# A nanobody against a DUF5318 domain-containing protein

Target, a DUF5318 domain-containing protein from Actinomycetota: MSGDFSRSGNTSELASIDYLLAKKSLLREYKAGQIAKHELCDAHPDLIRAAKSIGMPSGELCEVCGSGDIVHVSYAFGPKLPSHGRCISGSDELARLRATVSQFTCYVVEVCPECHWNHLVRQF

Starting binder, a 116-residue nanobody (VHH): QVQLQESGGGLVQPGGSLRLSCAASGDLSGLYAMGWYRQSPGKQRELVATISNDGSTKHVYSVKGRFTISRENAKNAWYLQMNSLKPEDTGVYYCHARFLFNLRSWGQGTQVTVSS

Numbering runs sequentially along each chain, without an antibody scheme. All structures and binding effects here are computed, and none has been tested experimentally.

The starting binder meets the target through CDR3. Binder F101 sits among target L47, F77, Y107, V109, H119 and L120, mostly strand residues, and forms a backbone-to-backbone hydrogen bond with L120. Binder N102 hydrogen-bonds to the backbone of target L40 and N118. Around them, binder R98 pairs with target D42, binder L100 touches target F77, and binder R104 lies against target L26. Each variant is built on, and compared with, the best design so far, called the incumbent.

## CDR3 and the target's strands

The L103I variant is predicted to be affinity-enhancing. Like leucine, the binder's isoleucine rests against target Y19 and L120. Nearby, binder N102 gains contact with target L40, while binder R104 loses a hydrogen bond to the backbone of target E39. The earlier branch in isoleucine may seat the loop differently while keeping a nonpolar surface. This variant becomes the incumbent.

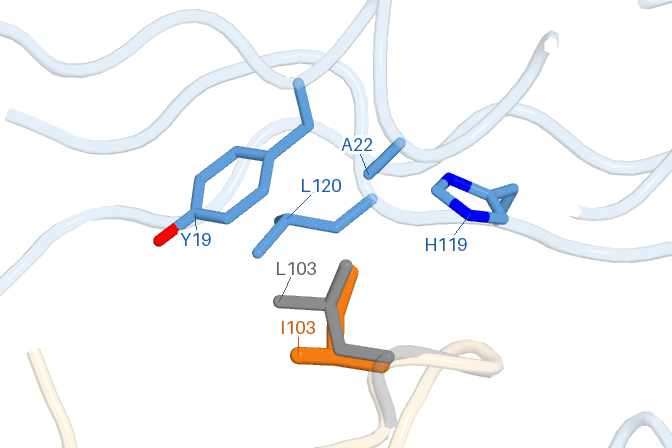
L103I beside target Y19, H119 and L120, with the old side chain gray, the new one orange and target residues blue. Each close-up shows one of several predicted models, with close polar atoms joined by dashes; a bond that most other predictions lack is treated as absent in the text.

With F101N, the predicted association with the target deteriorates sharply. The model no longer places the binder reliably. A small polar amide probably cannot fill the largely hydrophobic pocket that the phenyl ring occupies.

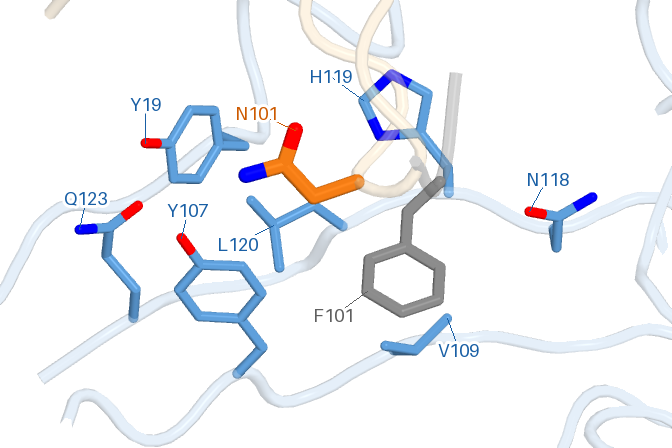
F101N laid onto the earlier pose, near target Y107, V109, H119 and L120.

## Around target D42 and L40

With Y32L, M34V and R98K included, the binder is expected to outbind the incumbent. Binder K98 keeps the salt bridge to target D42. In CDR1, the binder's Y32 only grazes D42, and neither L32 nor either residue at 34 makes a lasting target contact. The contacts do not explain the gain, and no single replacement can be credited. All three carry forward.

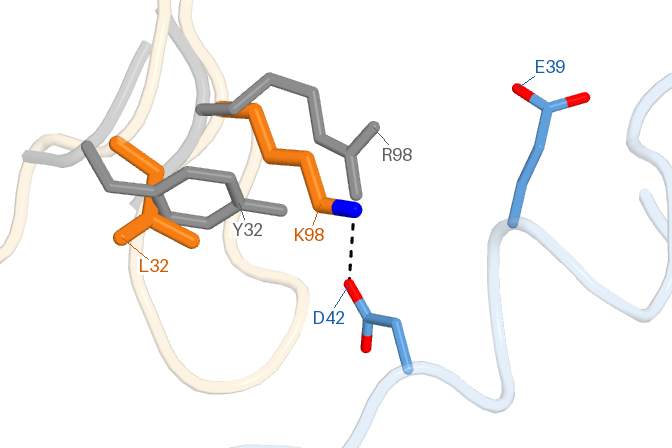
R98K and Y32L, with target E39 and D42.

Here L100I, N102Q and R104K together lower predicted binding greatly. Each is conservative, yet the complex has no dependable arrangement. One possibility is that glutamine's extra methylene pushes the binder's amide past the backbone of target L40 and N118.

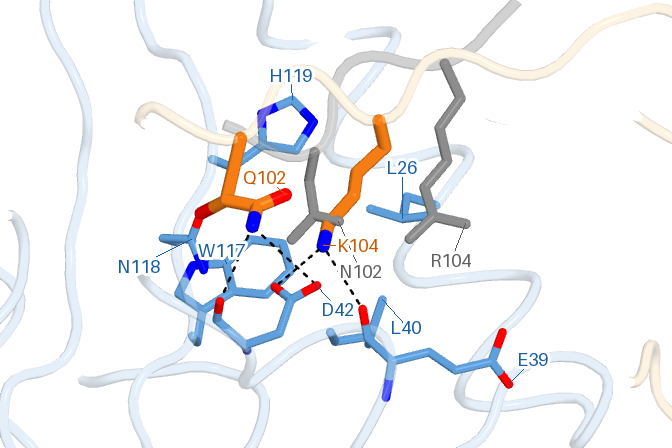
N102Q and R104K, with target L26, E39, L40 and N118.

## The CDR3 tip and its neighbors

The S29R, F101P and I103S variant is modeled as strongly affinity-reducing. Its placement is uncertain. Proline at binder 101 has neither an aromatic ring nor a backbone NH, and serine at 103 offers little nonpolar surface to target Y19 and L120. These seem likelier causes than the change at binder 29, where serine has no steady contact.

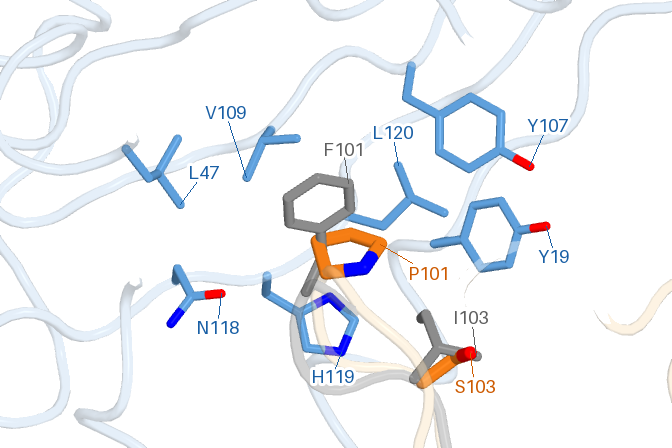
F101P and I103S laid onto the earlier pose, near target Y19, Y107 and L120.

With F101V, N102D and I103M, the modeled association deteriorates greatly. The binder settles in a different position. Its V101 still meets hydrophobic residues but loses the backbone bond to target L120, and its M103 leaves target Y19 and L120 for Y107. Binder D102 loses the asparagine's hydrogen bonds and lies near target D42, where like charges should repel. New contacts elsewhere, including binder L32 with target H44, do not compensate.

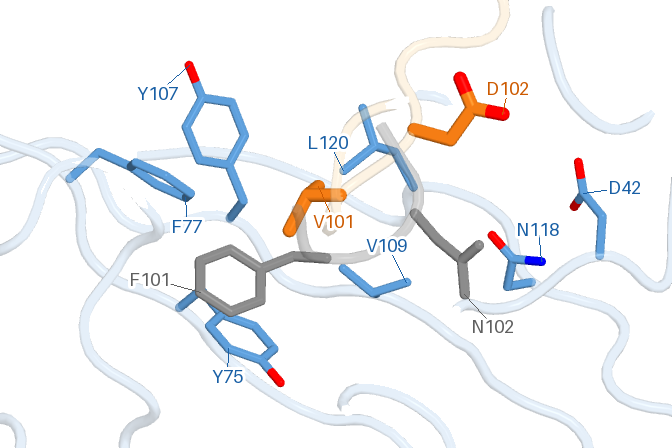
F101V and N102D, with the old binder laid onto the new pose near target D42, Y75, F77 and V109.

As long as F101L, N102T and R104H are included, the binder is predicted to fall far below the incumbent. No trustworthy complex emerges. Leucine keeps binder 101 hydrophobic but lacks the flat ring, while threonine at 102 lacks the amide and histidine at 104 is usually uncharged. Any of these could contribute.

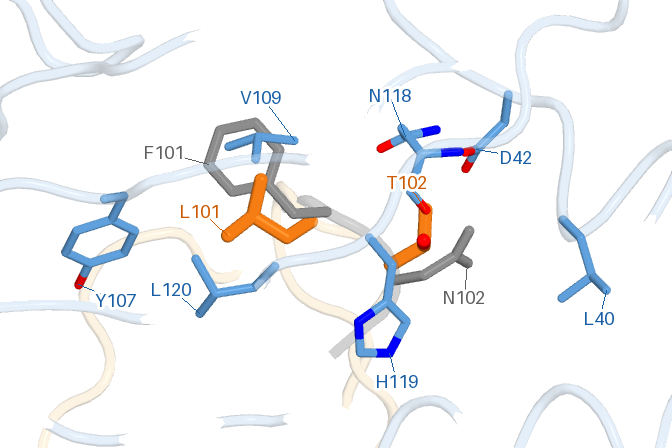
F101L and N102T laid onto the earlier pose, near target L40, V109, N118 and L120.

Here L100Y, F101V and N102D lower computed binding severely. The binder's position is unresolved. The valine and aspartate pair has already appeared in a variant that fares poorly, so tyrosine at binder 100 need not be the cause, though it offers no rescue.

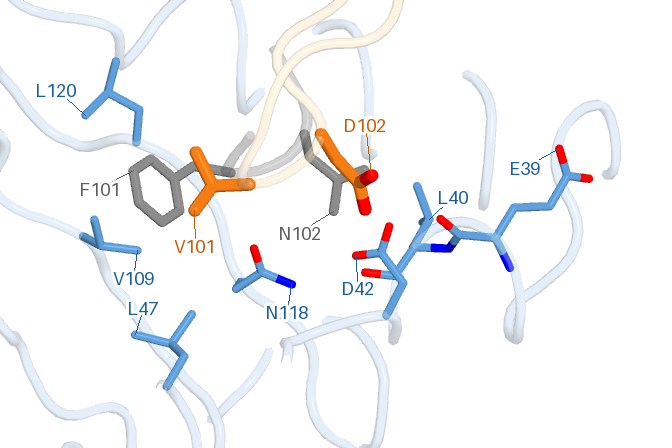
N102D and F101V laid onto the earlier pose, near target L40, D42, V109 and N118.

The L100V and N102R variant is predicted to be strongly affinity-reducing. Although the binder keeps F101, it docks without confidence. Arginine might seem suited to nearby target E39 and D42, but it is probably too long for the backbone bonds that asparagine makes. Valine also has less reach toward target F77.

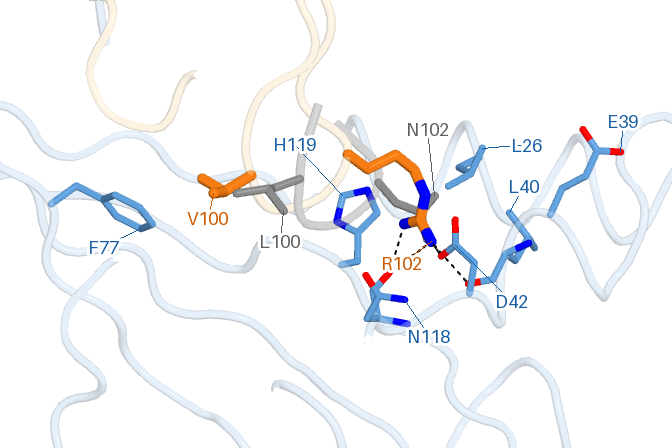
N102R and L100V, with target E39, L40, D42, F77 and N118.

With L100I and N102K, the expected association again deteriorates sharply. The model cannot settle on a placement. A second long cation at binder 102 suggests that fit to the target backbone matters more than charge complementarity, although binder 100 changes in both variants.

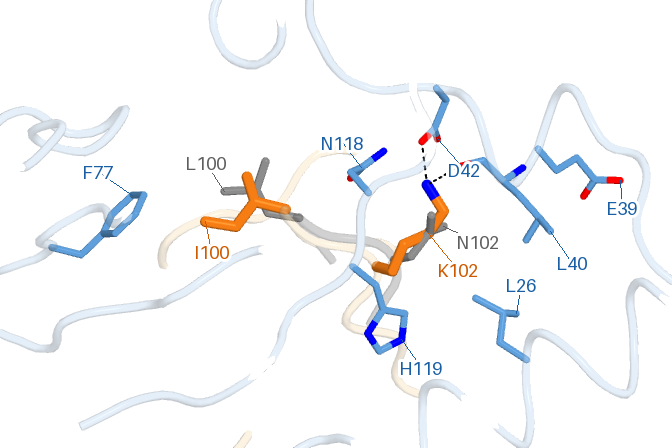
N102K and L100I, with target E39, L40, D42, F77 and N118.

Carrying K98L and F101T, the binder is expected to underperform the incumbent by a wide margin. No reliable complex forms in the model. Leucine cannot make the salt bridge to target D42, and threonine is small and partly polar for the pocket around target V109. Their shares of the loss cannot be separated.

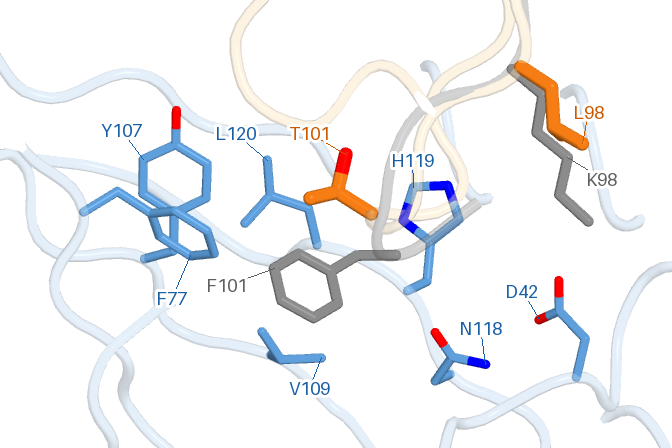
F101T and K98L laid onto the earlier pose, near target D42, F77, V109 and L120.

## CDR1 and the pocket around binder 101

Here S29W and F101W raise predicted binding greatly. Where serine has no lasting contact, binder W29 lies against target F5, R7, F77 and Y107 and hydrogen-bonds to the backbone of F5 and S6. Binder W101 keeps most of the phenylalanine's contacts, including the backbone bond to target L120, and trades target L47 for M1.

Tryptophan offers both a broad ring and a hydrogen-bond donor, which plausibly suits this mix of aromatic residues and accessible backbone near the target's N-terminus. Binder L32 and L100 now touch target F5 as well. The gain belongs to the pair, and both replacements enter the incumbent.

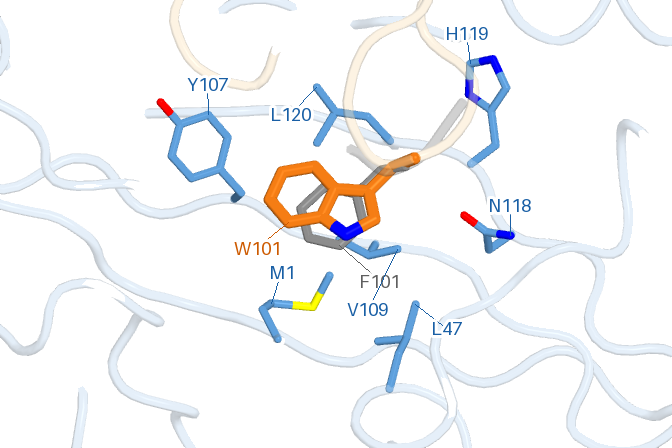
F101W, with target M1, Y107, V109, H119 and L120.

The W101Q variant is computed to be strongly affinity-reducing. Even with binder W29 present, the complex becomes uncertain. As with asparagine earlier, a polar amide appears to be a poor substitute for a ring in this pocket.

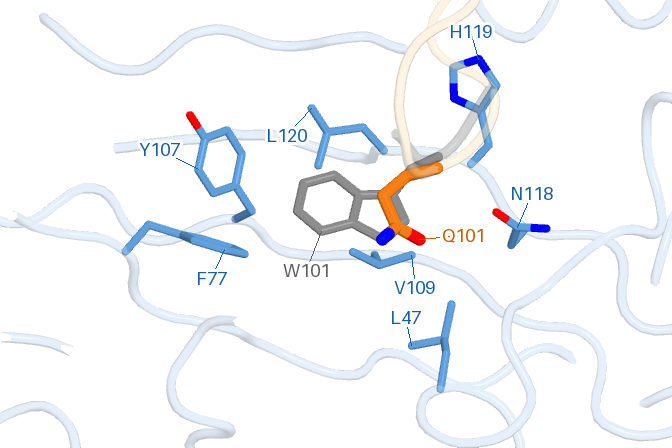
W101Q, with target F77, Y107, V109 and L120.

With L32I and W101Y, the predicted association deteriorates. Binder Y101 keeps the backbone bond to target L120 and touches target L47, but gives up M1, F77 and Y107. Binder I32 loses contact with target F5. Retaining an aromatic ring may be why this loss is milder than with glutamine.

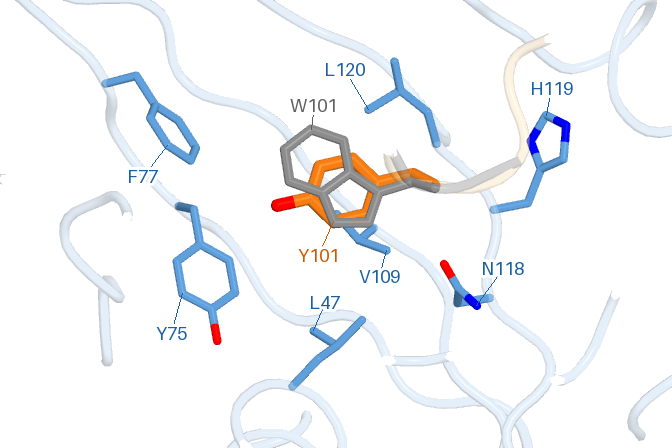
W101Y, with target L47, F77, V109, H119 and L120.

As long as W101V is included, the binder is predicted to trail the incumbent badly. Valine touches target Y75, F77, Y107 and V109, but the binder moves and loses its backbone bond to target L120. Binder N102 also loses its bond to target L40, while binder W29 slides from target Y107 toward G78 and P79. Hydrophobicity alone seems insufficient, and a large ring may hold the loop in register.

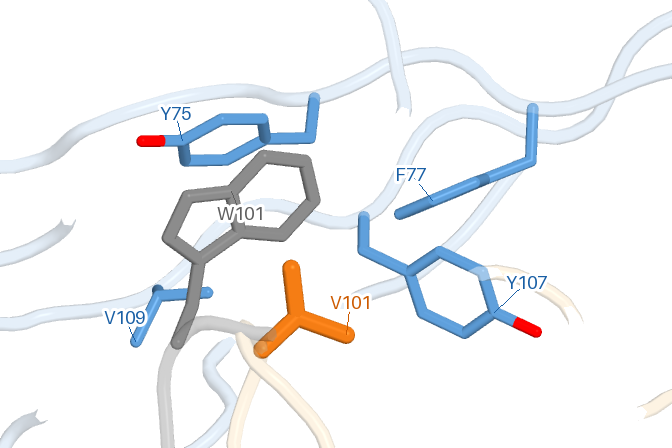
W101V, with the old binder laid onto the new pose near target Y75, F77, Y107 and V109.

## The flanks of the pocket

Here W29E, N102T and I103L lower modeled binding greatly. Binder E29 still meets target F77 and Y107 but releases the target's N-terminal segment. Binder T102 hydrogen-bonds to target N118 but no longer to L40, and binder L103 only brushes target L120. The binder is displaced, and its unchanged W101 loses the backbone bond to target L120, suggesting that the pocket contact depends on its surroundings.

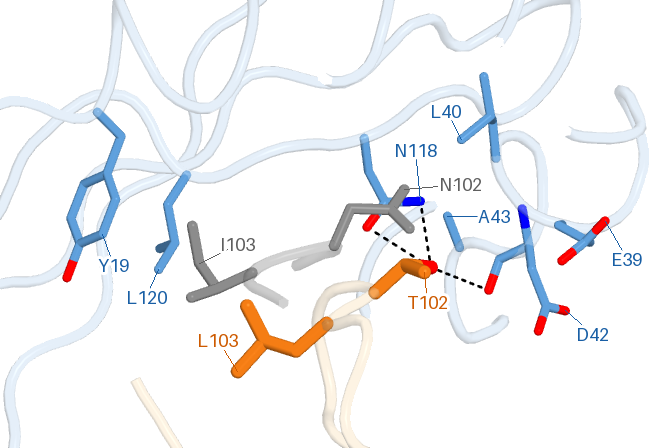
N102T and I103L, with target Y19, L40, N118 and L120.

The R104I variant is predicted to be strongly affinity-reducing. Isoleucine still touches target L26, so the local contact does not explain the loss. The binder repositions, however, with its W101 losing target H119 and the backbone bond to L120, and its N102 leaving target L26. Arginine's length or its charge near target E39 may help orient the loop, although it makes no salt bridge in the incumbent.

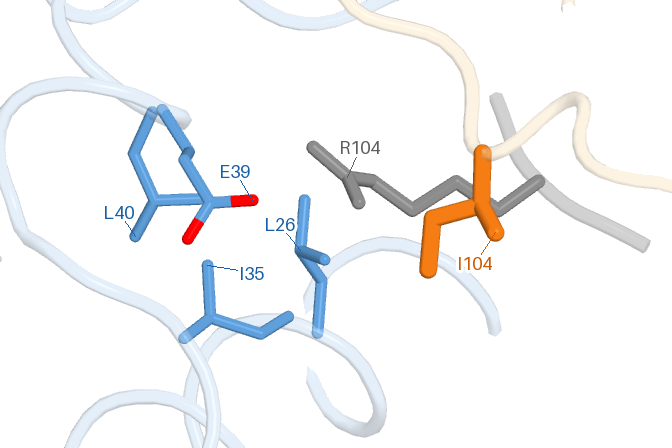
R104I, with target L26, I35, E39 and L40.

With W29R, L31I and L100V, the computed association deteriorates. Binder R29 only skims target F77, losing the tryptophan's other contacts and its hydrogen bonds. Binder I31 and V100 both lose touch with target F5, which L31 only grazes. The loss is plain but less severe than most, perhaps because binder W101 and N102 remain.

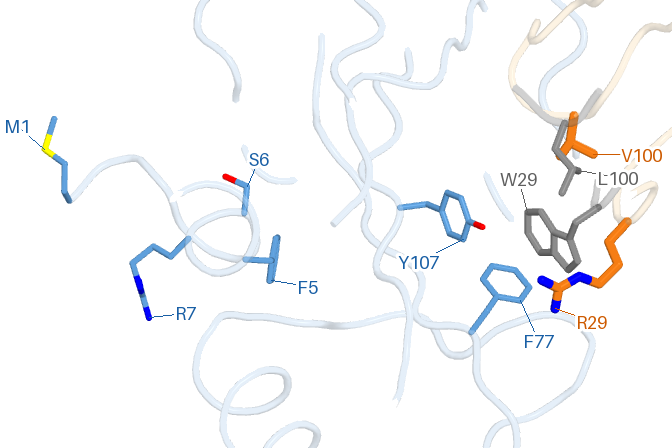
W29R and L100V, with target F5, S6, R7, F77 and Y107.

With L32V, K98L and R104Y included, the binder is expected to fall well short of the incumbent. Its docking is unreliable despite keeping both tryptophans. The variant removes the binder's charge facing target D42, replaces its arginine beside target L26 and shortens a side chain that touches target F5. Any of these could be responsible.

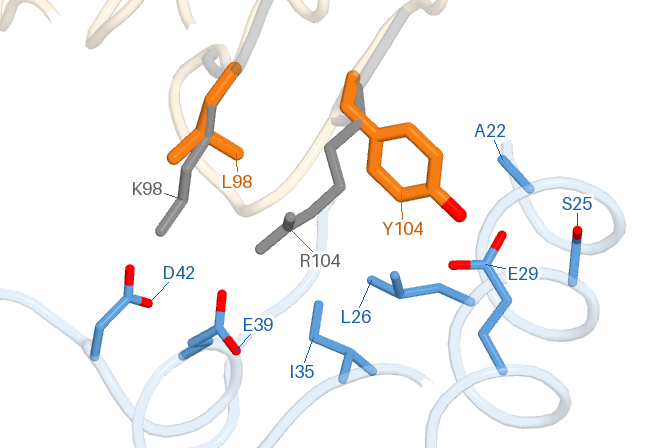
R104Y and K98L laid onto the earlier pose, near target L26, E39 and D42.

## What this target wants

The best design overall carries S29W, Y32L, M34V, R98K, F101W and L103I. It is predicted to bind far better than the starting binder, with a confidently modeled interface that also includes a salt bridge from binder D27 to target R7.

Final binder: QVQLQESGGGLVQPGGSLRLSCAASGDLWGLLAVGWYRQSPGKQRELVATISNDGSTKHVYSVKGRFTISRENAKNAWYLQMNSLKPEDTGVYYCHAKFLWNIRSWGQGTQVTVSS

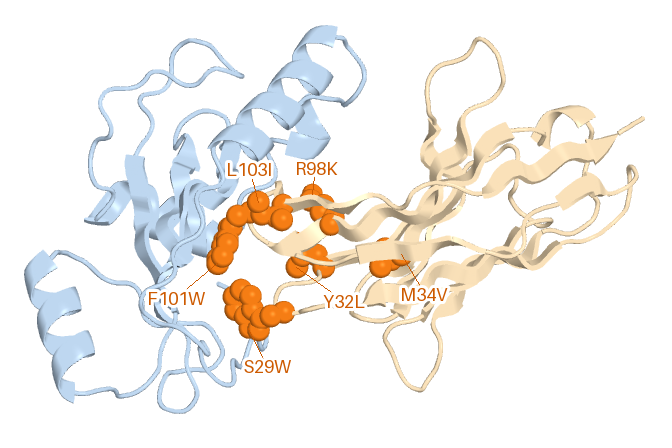
The whole final complex, with the target pale blue, the binder pale orange and the side chains that differ from the start as orange spheres.

The predictions favor a large aromatic residue at binder 101, set against target F77, Y107, V109 and H119, with its backbone bonded to target L120. Tryptophan there and at binder 29 is the best combination tried, extending the interface to the target's N-terminal segment, where binder L32 and L100 also meet target F5.

Beside this core, they favor asparagine at binder 102 for the backbone of target L40 and N118, isoleucine at 103 against target Y19 and L120, arginine at 104 beside target L26, and a positive charge at 98 facing target D42. The evidence for binder 98 and 102 comes only from combined replacements.

The predictions argue against polar amides or aliphatic residues at binder 101, charged residues at 29 or 102, and isoleucine at 104. They also argue against changes that pull CDR3 away from the backbone of target L120, even when new contacts appear elsewhere.